The starting design is a 69-residue minibinder that, as modelled, lays its strands against the strands and loops of its target, a DUF5629 domain-containing protein from Gammaproteobacteria. Every structure and binding outcome here comes from computational prediction, not measurement.

Target sequence: MSSETPLLIDELETADMLIIDDLHAWQFALNEALLDDADAAAEANQPFASEDILLTIDLVDGRTRRQWQFSYNQIMEAQRQPDGESWLLEGPHRLRCLSAIGGEDEDE

Starting binder: SDYMKAYEIFEKLAKEFGIKGEIEADIIDDLIIMKATSKNYTLNMFYEGGRAVAYITDKKGNVLKVMKN

Backbone model:
Amino acid sequence: MSSETPLLIDELETADMLIIDDLHAWQFALNEALLDDADAAAEANQPFASEDILLTIDLVDGRTRRQWQFSYNQIMEAQRQPDGESWLLEGPHRLRCLSAIGGEDEDE
Amino acid sequence: SDYMKAYEIFEKLAKEFGIKGEIEADIIDDLIIMKATSKNYTLNMFYEGGRAVAYITDKKGNVLKVMKN
């Protein structure tokens, strides 16, 4: 995993919450089988592309539950914005990944 | 109950971060949503199925911190 070339897919793997188009999404899922396929291709030094859905985002907009889906190719083609924190996806959509901070896991 | 569990988690977080505003709650199906606003910050929480994700925003809506249970 390259730490010098940021990729949205790497940020998604460590994210705890997403913001899509200024909407807060507490629940999202990555297609683990697809990630496994991509990892296998990388280990074999082979290119990998797929139109299968990689990211599914669930959120509430007002009182309506909504869902967005993005393919592997859409995620890999996302363009990191000048702010260094957000990504522009086809649609267009603006996406940010947020991670939980600290040791709130302790029962104290 | 799920509501009481969510409330206890939210109240603990609000106390930890000094958020003293009135707790506003809503329920959409099985999703429990809670919010409290201090002068400078808002604590927000989503709770469903025993899982809690909370976040603190400033006056402009910027997320400053994310916490999960």

The binder's L31 and F46 rest on target W26, while Y55, V63 and V66 gather around target M17. Salt bridges join the binder's D26, E48 and K68 to target R63, R65 and D16, respectively. Below, residues belong to the binder unless marked as the target's.

## Trial 1

Q: What comes of L13->K in the first helix with M67->L in strand 5?

A: Predicted binding is about the same, so the starting design stays. Neither residue at 13 has a steady target contact, and L67 only grazes target A100, which probably explains the indifference.

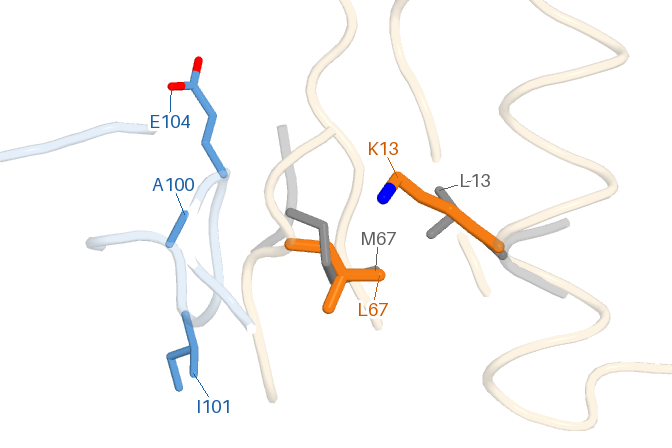
M67->L and L13->K, with old side chains gray, new ones orange, and target A100, I101 and E104 blue. In every panel, a dashed line is a polar contact in that particular model; the text follows the consensus of the predictions, so the two can differ.

## Trial 2

Q: How does the design fare with E48->N in strand 3 and V66->P in strand 5?

A: It is predicted to bind more weakly. E48 paired with target R65, and V66 lay against target M17 and A100; the variant cannot be placed reliably. Asparagine lacks the charge and proline tends to disrupt strands, so either could contribute.

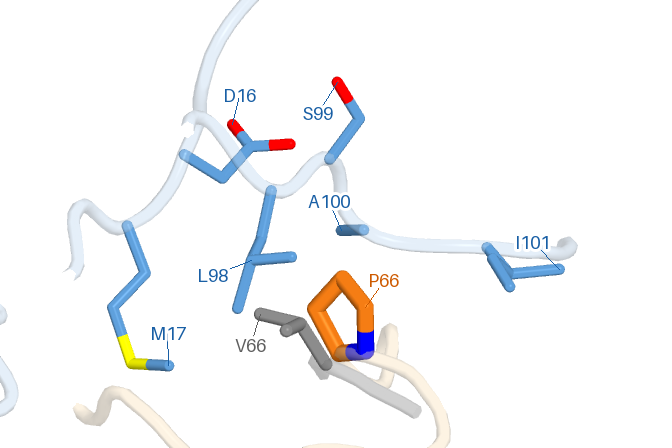
V66->P laid onto the earlier pose, near target M17, L98 and A100.

## Trial 3

Q: What does K65->P in strand 5 do alone?

A: The score is essentially unchanged, and the swap is not kept. Lysine only brushed target I101, whereas proline meets target M17, L98, S99 and A100. However, the binder shifts and V66 leaves target M17 and A100, so gains and losses may cancel.

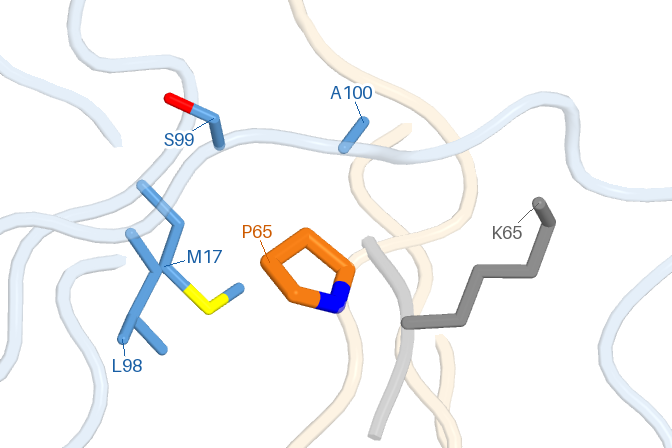
K65->P with the old binder laid onto the new pose, beside target M17, L98, S99 and A100.

## Trial 4

Q: What follows from V66->W and K68->V, both in strand 5?

A: This variant is expected to be a weaker binder. Its placement is uncertain. Tryptophan may be too bulky for valine's spot against target M17 and A100, and V68 cannot form a salt bridge with target D16, but the effects are not separated.

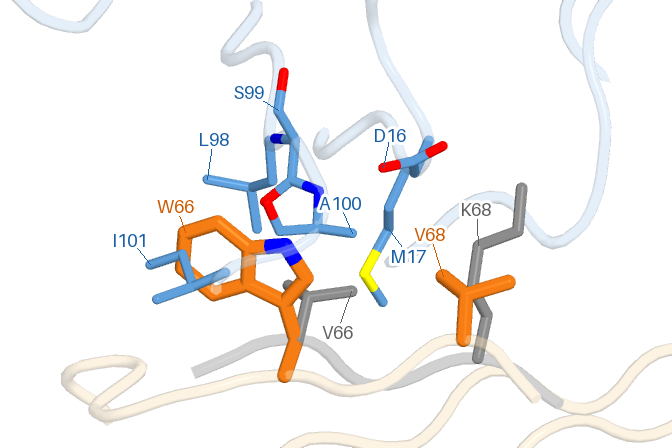
V66->W and K68->V near target D16, M17 and A100.

## Trial 5

Q: How do V53->Y in strand 4 and V63->R in a loop compare with the start?

A: The pair is inferior by the score. V53 skimmed target W26, and V63 sat on target M17 and L98. No dependable pose emerges; a charge beside those nonpolar residues or crowding by tyrosine could be responsible.

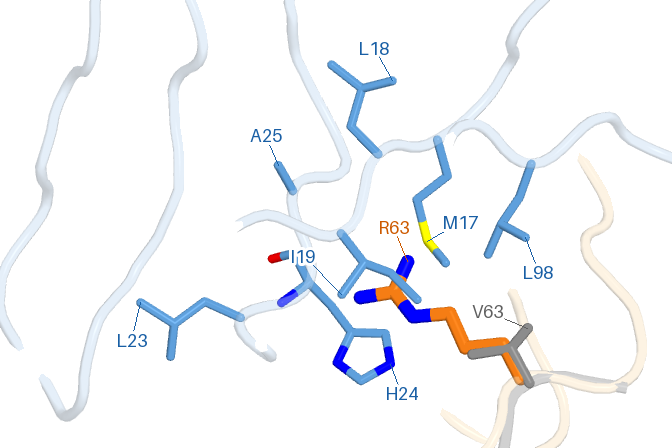
V63->R laid onto the earlier pose, near target M17, I19 and L98.

## Trial 6

Q: What happens with I28->V in strand 1 and F46->L in strand 3?

A: The design is predicted to bind more weakly. I28 leaned on target R63 and F46 on target W26, and the variant has no trustworthy pose. Both swaps shrink a nonpolar side chain, perhaps covering the target less well.

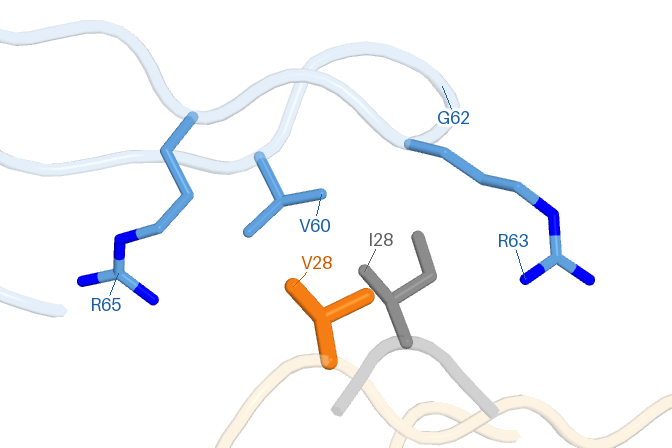
I28->V beside target V60, G62, R63 and R65.

## Trial 7

Q: What is the effect of E48->H in strand 3?

A: The variant is predicted to bind more tightly and becomes the best design so far. Position 48 trades its salt bridge with target R65 for contact with target W26. Meanwhile D30 pairs with target R65, and F46 reaches target H24. A ring seems to suit the neighbouring tryptophan, while a loop acid can serve the arginine.

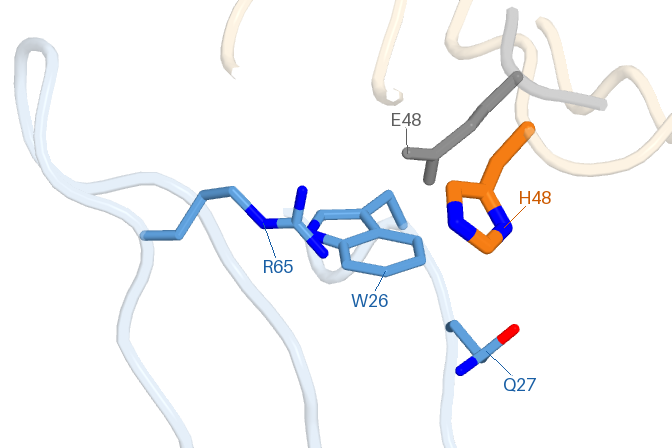
E48->H with target W26, Q27 and R65.

## Trial 8

Q: With H48 carried forward, how does V66->A in strand 5 fare?

A: It is expected to be a far weaker binder. V66 touched target L98 and A100 and shared a backbone hydrogen bond with target I101. Alanine could make that bond too, yet no reliable pose remains, suggesting that valine's branched side chain matters for packing or strand shape.

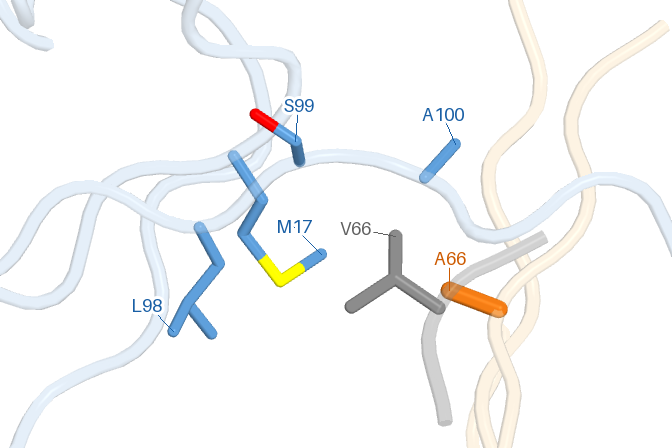
V66->A laid onto the earlier pose, beside target M17, L98, S99 and A100.

## Trial 9

Q: What results from I33->L in strand 2 with K68->Y in strand 5?

A: The result is inferior by the score. Leucine loses the steady contact that I33 had with target V60. Tyrosine replaces the salt bridge to target D16 with a hydrogen bond to that residue's backbone. Either change could account for the drop.

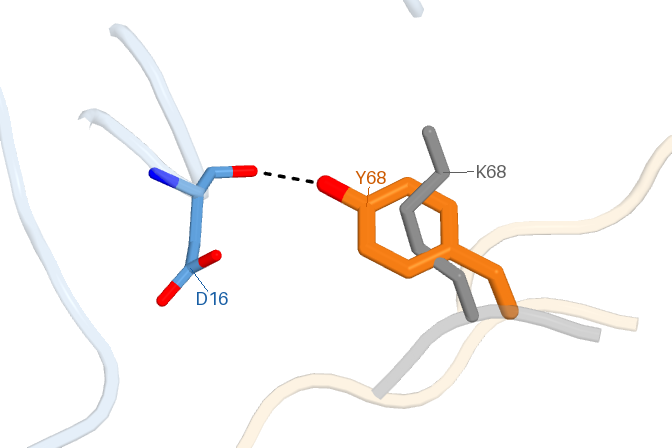
K68->Y and target D16, with the old binder laid onto the new pose.

## Trial 10

Q: And if K68->Y comes with D26->W in strand 1?

A: This design is predicted to bind much more weakly. It cannot be positioned with confidence. The swaps remove the charges that paired with target D16 and R63. The fall exceeds that of trial 9, hinting that D26 matters, though it is not tested alone.

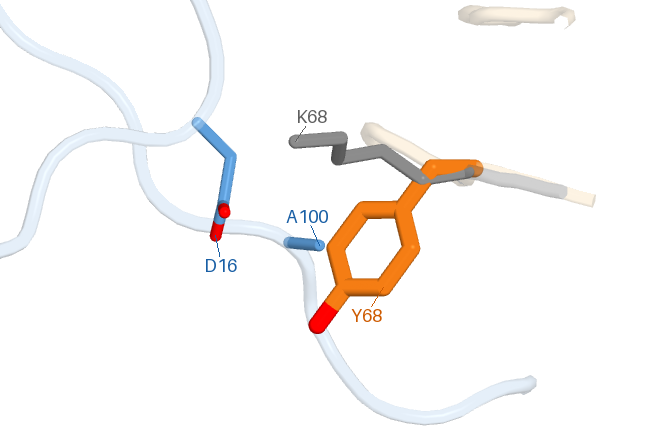
K68->Y laid onto the earlier pose, with target D16 and A100.

## Trial 11

Q: Where do H48->Y in strand 3 and Y55->H in strand 4 leave the design?

A: It is far inferior by the score. H48 lay on target W26 and Y55 on target M17 and H24, but the new arrangement is unresolved. Tyrosine may crowd position 48, or the smaller, more polar histidine may cover the methionine poorly.

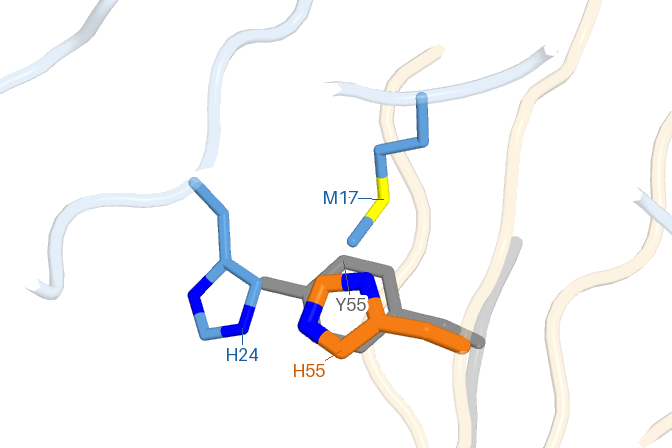
Y55->H beside target M17 and H24.

## Trial 12

Q: What about F17->Q in the first helix with Y55->F in strand 4?

A: This is expected to be a stronger binder, and both swaps are kept. F55 retains tyrosine's contacts with target M17 and H24, Q17 gives up a faint touch on target E104, and V63 loses contact with target H24. Shedding a hydroxyl may suit the nonpolar methionine, but the contacts do not explain the gain.

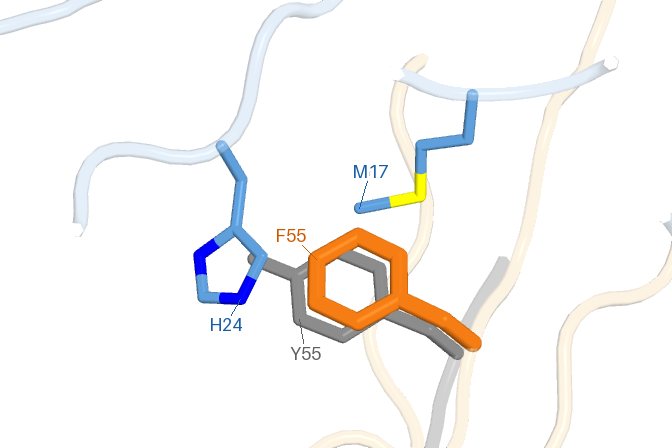
Y55->F beside target M17 and H24.

## Trial 13

Q: How does the reversal F55->Y fare alongside V66->P?

A: The variant is predicted to bind far more weakly. No credible pose is found. V66 nestled against target M17, L98, S99 and A100, with a backbone hydrogen bond to target I101. Proline, which lacks the amide hydrogen used in strand pairing, is the likelier cause, since earlier designs accommodated Y55, but the reversal may contribute.

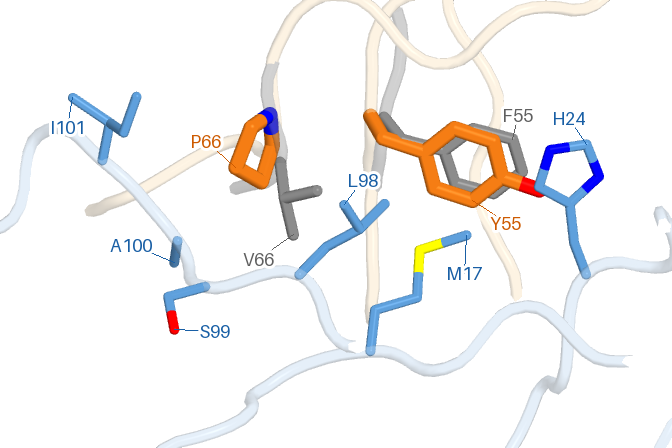
V66->P and F55->Y laid onto the earlier pose, near target M17, H24, A100 and I101.

## Trial 14

Q: What does K65->P do to the best design so far?

A: This time it is far inferior by the score. K65 only grazed target I101, so lost contact hardly explains why the pose becomes uncertain. The starting design absorbed this proline with a shift; here it may disturb the backbone pairing of neighbouring V66.

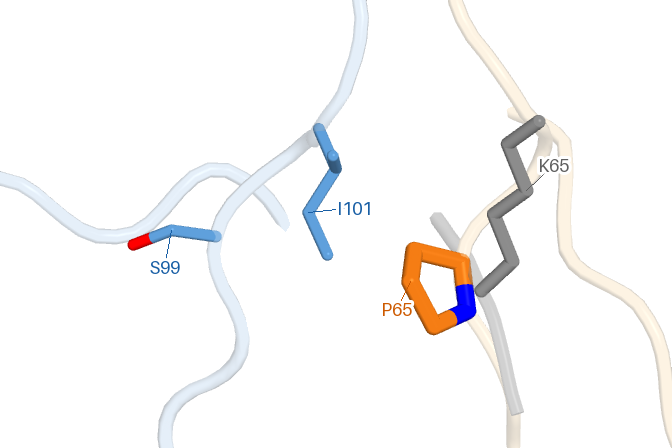
K65->P laid onto the earlier pose, with target S99 and I101.

## Trial 15

Q: What follows from I28->Q in strand 1 and D29->W in the adjoining loop?

A: A much weaker binder is expected. Q28 keeps the backbone hydrogen bond to target R65 but loses isoleucine's packing against target R63 and R65. W29 merely brushes target R65, where aspartate formed a salt bridge, and the bridge from D26 to target R63 also disappears. Together, the swaps appear to loosen the hold on both arginines.

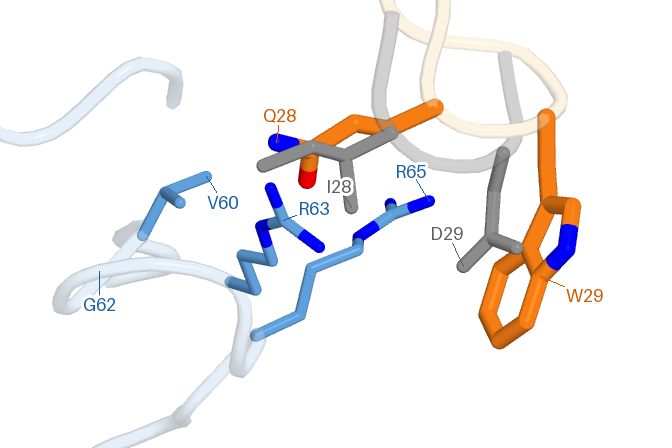
I28->Q and D29->W with target V60, G62, R63 and R65.

## Trial 16

Q: How do F55->S in strand 4 and V63->Y in a loop perform?

A: The design is predicted to bind much more weakly. Its position on the target is unclear. Serine is probably too small to replace a ring against target M17 and H24, and tyrosine may not fit where valine met target L98.

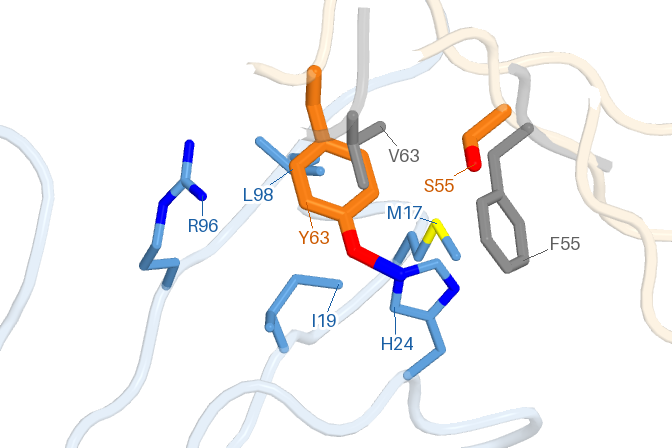
V63->Y and F55->S near target M17, H24 and L98.

## Trial 17

Q: What comes of V53->L in strand 4 with K68->L in strand 5?

A: The pair is superior by the score and is kept. V53 touched target M17, and the longer leucine spans target M17 and W26. L68 still lies against target D16, without lysine's salt bridge or its contact with target A100. Added nonpolar packing may outweigh those losses, though neither swap is isolated.

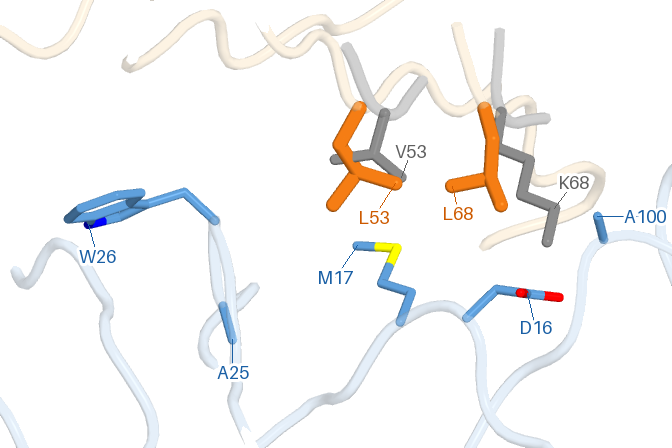
V53->L and K68->L with target D16, M17, W26 and A100.

## The best design and what the target wants

The design from trial 17 is the overall best, carrying F17->Q, E48->H, V53->L, Y55->F and K68->L. It is far superior to the start by the score, and its interface is predicted with confidence.

Final binder: SDYMKAYEIFEKLAKEQGIKGEIEADIIDDLIIMKATSKNYTLNMFYHGGRALAFITDKKGNVLKVMLN

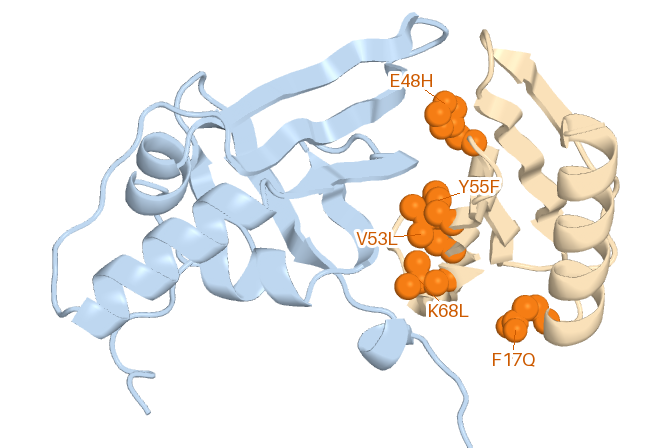
The whole final complex, with the target pale blue, the binder pale orange and side chains that differ from the start as orange spheres.

The predictions favor a largely nonpolar centre. L31, F46 and H48 surround target W26, L53 links it to target M17, and F55 covers target M17 and H24. Compact valines suit positions 63 and 66, beside target L98. For target R63 and R65, the favored arrangement is acids at 26, 29 and 30, with isoleucine at 28 lying against both arginines. Salt bridges from 48 and 68 appear dispensable.

The predictions disfavor alanine at 66 and make proline in strand 5 a risk. On the less certain evidence of paired swaps, they also argue against small or polar residues at 55, bulky ones at 63 or 66, tyrosine at 48, 53 or 68, trimming I28 or F46, and removing the acids that face the target's arginines.